# Reviewing a minibinder against an Allokutzneria ribosomal subunit interface protein

The target was a ribosomal subunit interface protein from Allokutzneria, possibly a single domain of it.

Target sequence: MSFVDVRSWTPAALSVAEAAHRFLVDVAATHGALSVTAVVADRGDAGVEITLRFGAGKQVGGSVSAHVGDDEDVCAAVADRLREMMIDYLFGAWPECPGHGHPAASRRLASAVWVCPTEGEKHFAVPVGRYPHKVNVPL

Starting design, an 86-residue minibinder: MRLEEYIGDYRVDIEVEREGDSLYIELDVYDPDGEAYMSMLLIYSPDEDPIIYIPWSPPGDTPLSEISRVFRGLFALAQEVVERVQ

The two are predicted to dock like this:
Amino acid sequence: MSFVDVRSWTPAALSVAEAAHRFLVDVAATHGALSVTAVVADRGDAGVEITLRFGAGKQVGGSVSAHVGDDEDVCAAVADRLREMMIDYLFGAWPECPGHGHPAASRRLASAVWVCPTEGEKHFAVPVGRYPHKVNVPL
Amino acid sequence: MRLEEYIGDYRVDIEVEREGDSLYIELDVYDPDGEAYMSMLLIYSPDEDPIIYIPWSPPGDTPLSEISRVFRGLFALAQEVVERVQ
């Protein structure tokens, strides 16, 4: 058997995998004790699938938009989809928009950023992968 | 099979295992201070889509460009390993 005959990763799937890794940096920054694994499957023409695996056998998965522009466009789209999975798992806003009662949105501005959905960059914007450690965690 | 490779100053420990018709490639990255930095598990199977497991992520204190360079380097190393073990 030759593994050279296995389908090569598409550039889209590589971009998605990198975006997922970048997203997980923010999960670690906010929930360092939470065990989360991203499972990325390249379905070729059928697209790219991501599943987030949490402890105790819980997982959430779905397709992501991989042909939406450059790598930062992909990152914004992937982070938005994975944010939904995190919110579903946590039953609460994630990532928190500081001082507000809602999650930050993932958008492509100059780069892929977490941003305040109501007040924009003036209130809060940080690159995906740079969500601040030790943001005021509710007591 | 176990290999040791480098992406710049980052050490990459690579473990390759066959189980049935599948090839498992585990890559564990250590930074220049010897601290765990990044890991990845790739699974290649005939007739199935390739899978990447990203079970762990580094702290957010290194530049995103450095994280990206190391991540893409891991993917390139994994592809080279697949070609070597055919």

Every structure and binding effect described here was computed, and none was measured.

The starting design laid its fifth strand alongside a target strand, with binder P50, I52 and I54 making backbone hydrogen bonds to target D42, V40 and A38. The binder's helix lay against the target helix bearing L14, E18 and H21. One flank of the binder met the target's N-terminal segment, and a loop on the other reached target R130. Each variant was compared with the parent sequence, meaning the best design up to that point.

## The helix face and the target's N-terminal segment

The first edit was F71Y, at a binder helix residue that packed against target A17, E18 and H21. Predicted engagement of the target waned. Tyrosine kept those contacts and added a hydrogen bond to the backbone of target L14, but binder R72 stopped packing on target E18. The new bond may not have repaid the cost of placing a hydroxyl between the helices.

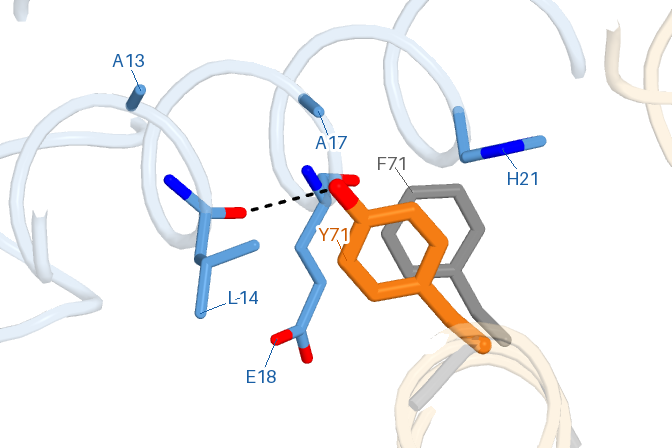
Close-up of F71Y near target L14, A17, E18 and H21, with the old side chain in gray, the new one in orange and target residues in blue. Here and below, any dashes link polar atoms that lie close in one sampled model; a bond that most other predictions lack is treated as absent in the text.

Consider next P46L, at a binder loop proline that rested on target M1. Modelled affinity was essentially neither raised nor lowered, and the edit was not kept. Leucine touched target F3 instead, apparently trading one peripheral contact for another of similar worth.

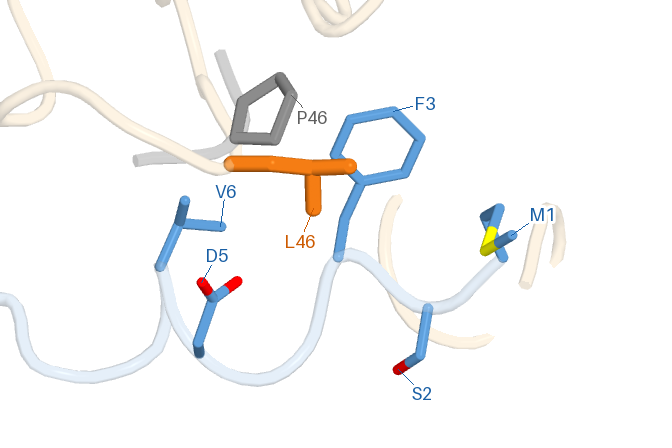
P46L beside target M1, S2 and F3.

L23A shortened a side chain on the binder's third strand that packed on target F3. If the binder took on this edit, the model indicated, engagement would be severely impaired. Alanine made no lasting target contact, and binder Q86 lost its hydrogen bond to the backbone of target V4. The size of the loss suggested that leucine might also support the binder's own core.

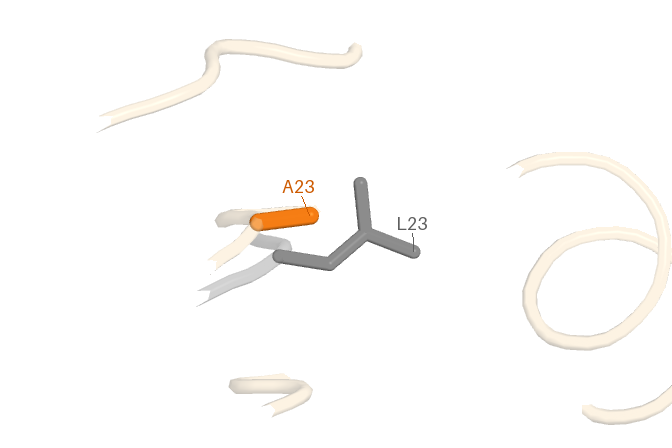
L23A, with the old binder laid onto the new pose and no target residue close enough to be drawn.

## The edge strand and its approach

P50V replaced the proline that opened the binder's fifth strand, packing on target W9 and D42. The edit appeared unfavorable to predicted binding. Valine preserved the W9 contact and the backbone bond to D42, losing only the packing on D42. That small difference explained little, though a branched, nonpolar side chain may have fitted this junction poorly.

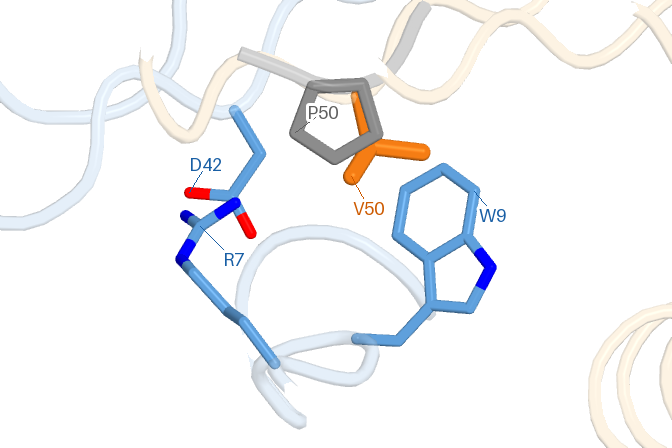
P50V among target R7, W9 and D42.

D49E lengthened a binder loop residue that formed salt bridges with target R7 and R43 and packed on D42 and R43. With it in place, the target was predicted to be engaged worse than by the parent sequence. Glutamate kept only the R43 salt bridge, and binder P50 lost its backbone bond to target D42. The extra methylene probably disturbed the start of the strand pairing despite conserving the charge.

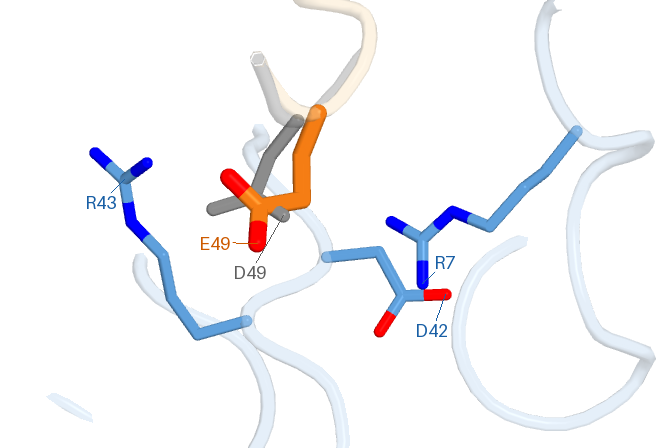
D49E with target R7, D42 and R43.

Y44F removed the hydroxyl from a ring on the binder's fourth strand that packed on target F3 and V6. Computed engagement weakened. Phenylalanine touched target V6 and W9 but no longer F3, so the hydroxyl may have helped seat the ring against this segment.

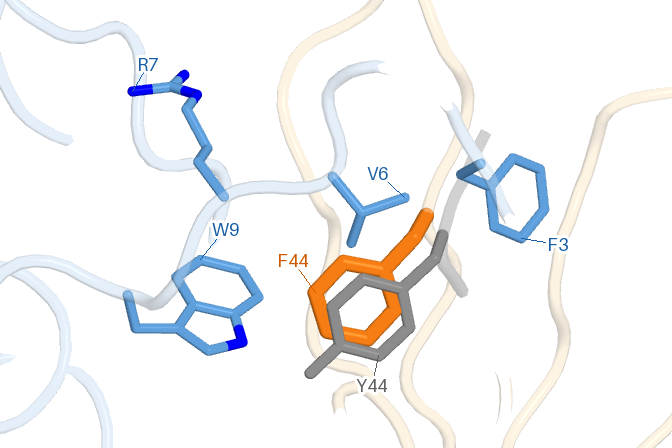
Y44F beside target F3, V6 and W9.

## Around target W9

Consider F75A, at a binder helix residue whose ring lay against target W9 and L14. Predicted affinity was sharply lowered. Alanine reached only L14, and the damage spread: binder R18, I54 and S57 lost their packing on target F3, H21 and V25, respectively. The ring likely filled a hydrophobic space that steadied the wider interface.

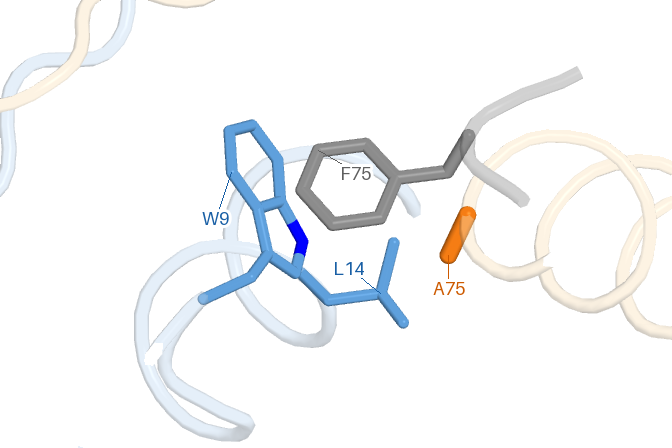
F75A facing target W9 and L14.

I52Y enlarged a residue in the binder's edge strand that packed on target W9 and made a backbone bond with V40. A binder carrying it was expected to engage the target far less well. The pose shifted, with tyrosine bonding to target V6 and W9 and binder I54 pairing with target V4. The ring was probably too bulky for the original arrangement, and the new bonds did not compensate.

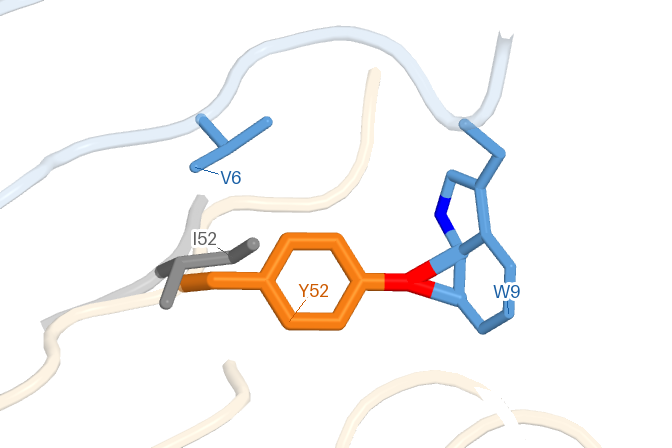
I52Y near target V6 and W9, with the old binder laid onto the new pose.

I52K put a flexible, charged side chain in place of the same isoleucine. This seemed highly unfavorable to binding in the model. Lysine still touched target W9, but the V40 backbone bond disappeared and the pose moved. Taken with the tyrosine result, this suggested that the site needed a side chain both compact and nonpolar.

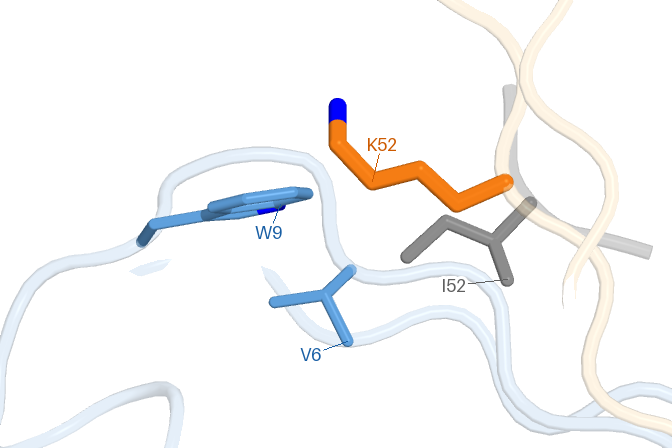
I52K near target V6 and W9, with the old binder laid onto the new pose.

P50N offered a small amide in place of the binder proline that touched target W9 and D42. With this edit, the target was engaged better than by the parent sequence, according to the prediction. Asparagine held the W9 contact and the D42 backbone bond while adding a hydrogen bond to the backbone of target R7. Like valine, it gave up packing on D42, so the added bond was the likeliest source of the gain. P50N was carried into the parent sequence.

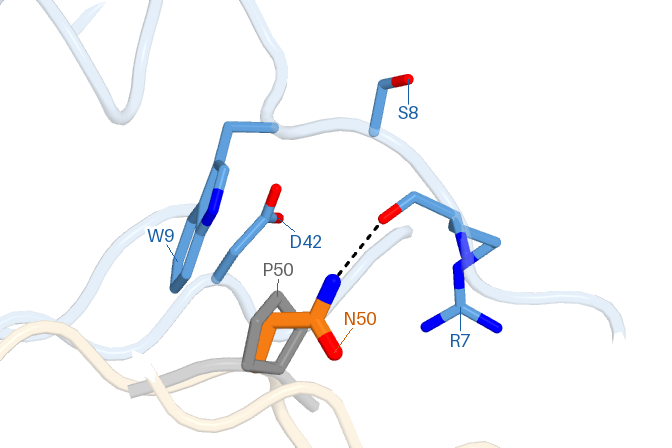
P50N among target R7, S8, W9 and D42.

L42V shortened a residue on the binder's fourth strand that packed on target W9 in the updated parent. Modelled engagement fell steeply. Valine still touched W9, so the contacts alone did not account for the loss. Its shorter, branched shape may have filled the space less snugly.

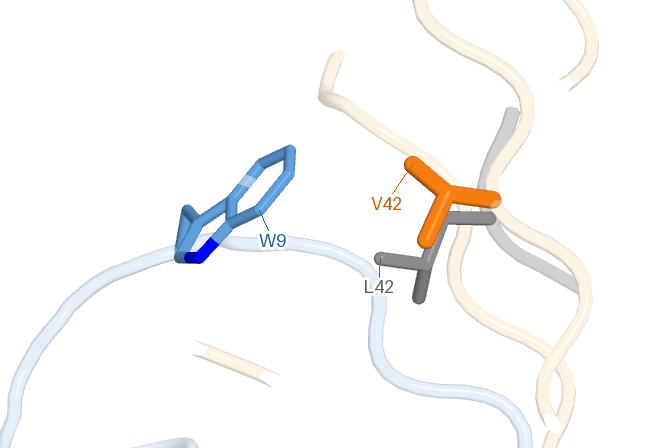
L42V beside target W9, with the old binder laid onto the new pose.

## The binder's sheet

Consider I54S, at an edge-strand residue that packed on target A17, H21 and L24 and made a backbone bond with A38. Expected affinity was lowered. Serine lost all of these contacts and lay near target M1 and F3 instead. A small polar group presumably could not anchor the strand against the target helix.

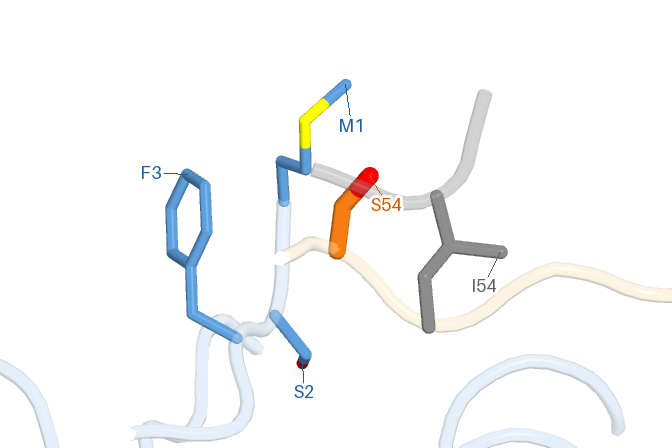
I54S near target M1, S2 and F3, with the old binder laid onto the new pose.

I52Y was then tested in the parent containing P50N, where the isoleucine still touched target W9 and paired with V40. The model indicated that taking on this edit would greatly impair engagement. The pose shifted, leaving tyrosine on target F3 and D5. Seeing displacement in both backgrounds strengthened the inference that the ring did not fit.

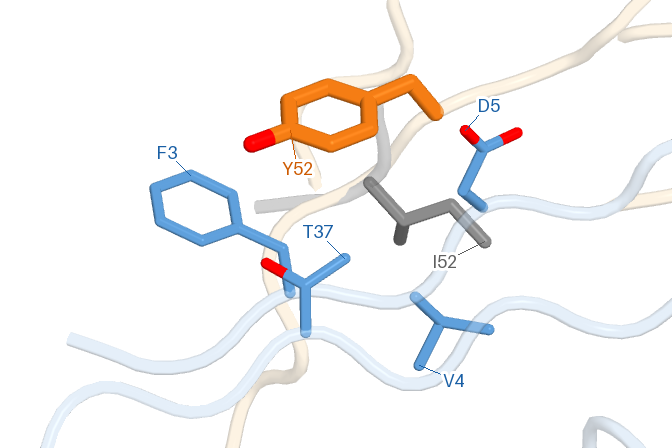
I52Y near target F3, V4, D5 and T37, with the old binder laid onto the new pose.

L42R introduced a long, charged side chain where the binder's leucine packed on target W9. It appeared strongly unfavorable to predicted binding. Arginine only grazed W9, and binder Y44 also lost its packing on that ring. Since valine had fared poorly too, the position seemed to need leucine's shape as well as its hydrophobicity.

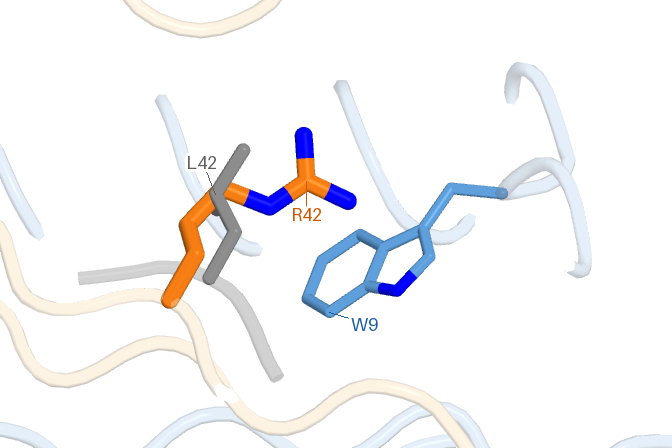
L42R beside target W9.

## Along the binder's helix

L64Q made a polar substitution near the start of the binder's helix, where leucine touched target R22, G129 and R130. With it in place, the target was predicted to be engaged about as well as by the parent sequence, which was retained. Glutamine touched only R22, and binder G60 lost its backbone bond to target R130. These rim contacts apparently contributed little.

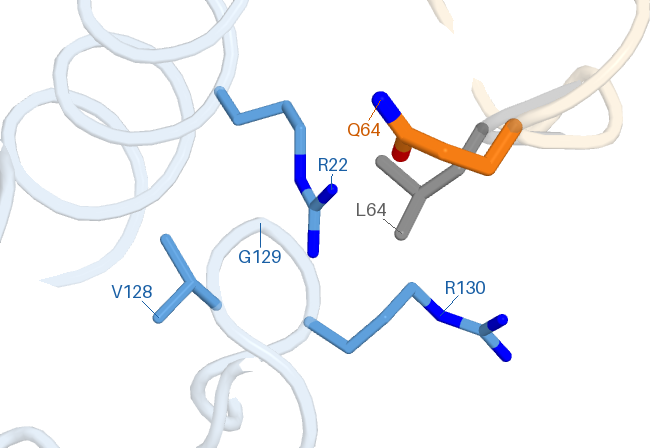
L64Q among target R22, G129 and R130.

Q79N shortened a binder helix residue that made only glancing contact with target S8. Computed engagement intensified, and the edit was kept. Asparagine had no persistent target contact itself, but binder M40 gained packing on target H21, and the backbones of binder S45 and E48 hydrogen-bonded to target R7. The benefit was probably indirect, perhaps from letting the surfaces settle closer.

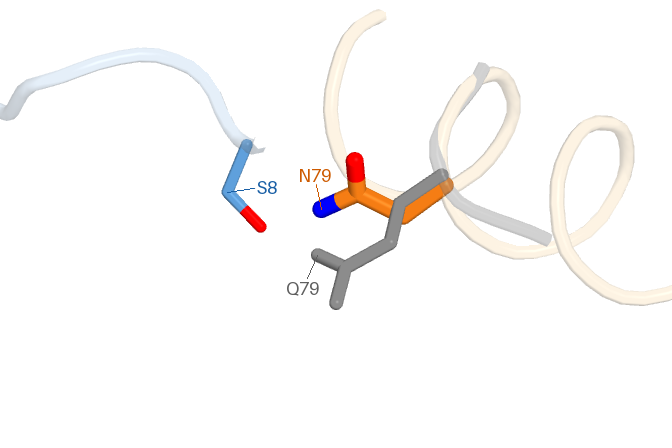
Q79N near target S8.

## The resulting design

The best design carried P50N+Q79N. It was predicted to bind far better than the starting design, with a confidently modelled interface.

Final sequence: MRLEEYIGDYRVDIEVEREGDSLYIELDVYDPDGEAYMSMLLIYSPDEDNIIYIPWSPPGDTPLSEISRVFRGLFALANEVVERVQ

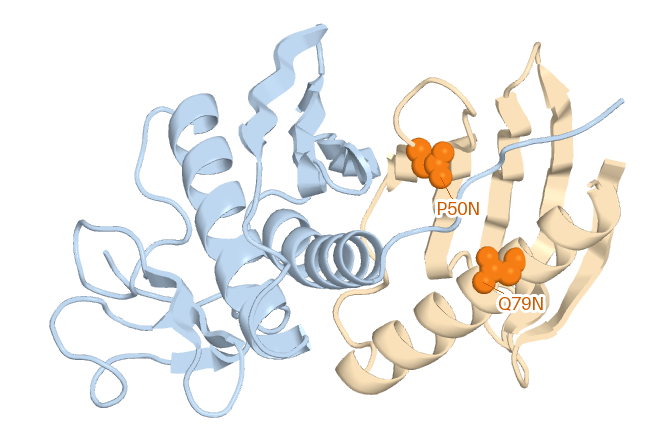
The whole final complex, with the target in pale blue, the binder in pale orange and the side chains that differ from the start as orange spheres.

## What the target wants

The predictions favored an edge strand paired with target A38, V40 and D42, backed by closely fitted hydrophobic side chains. Around target W9, that meant leucine at binder position 42, isoleucine at 52 and phenylalanine at 75. Against the target helix, it meant isoleucine at 54 and phenylalanine at 71. Leucine at 23 also mattered, possibly through the binder's fold.

Polar groups were favored in particular places: tyrosine at binder position 44, whose final contacts included a hydrogen bond to target W9, aspartate at 49 for target R43, and asparagine at 50 for the backbone of target R7. Asparagine was also preferred to glutamine at 79, while positions 46 and 64 each tolerated the one substitution tried.

The models argued against shrinking the hydrophobic anchors, placing charge at binder positions 42 or 52, or forcing a large ring into 52. An extra hydrogen bond was no benefit when it came with disturbed packing or strand pairing.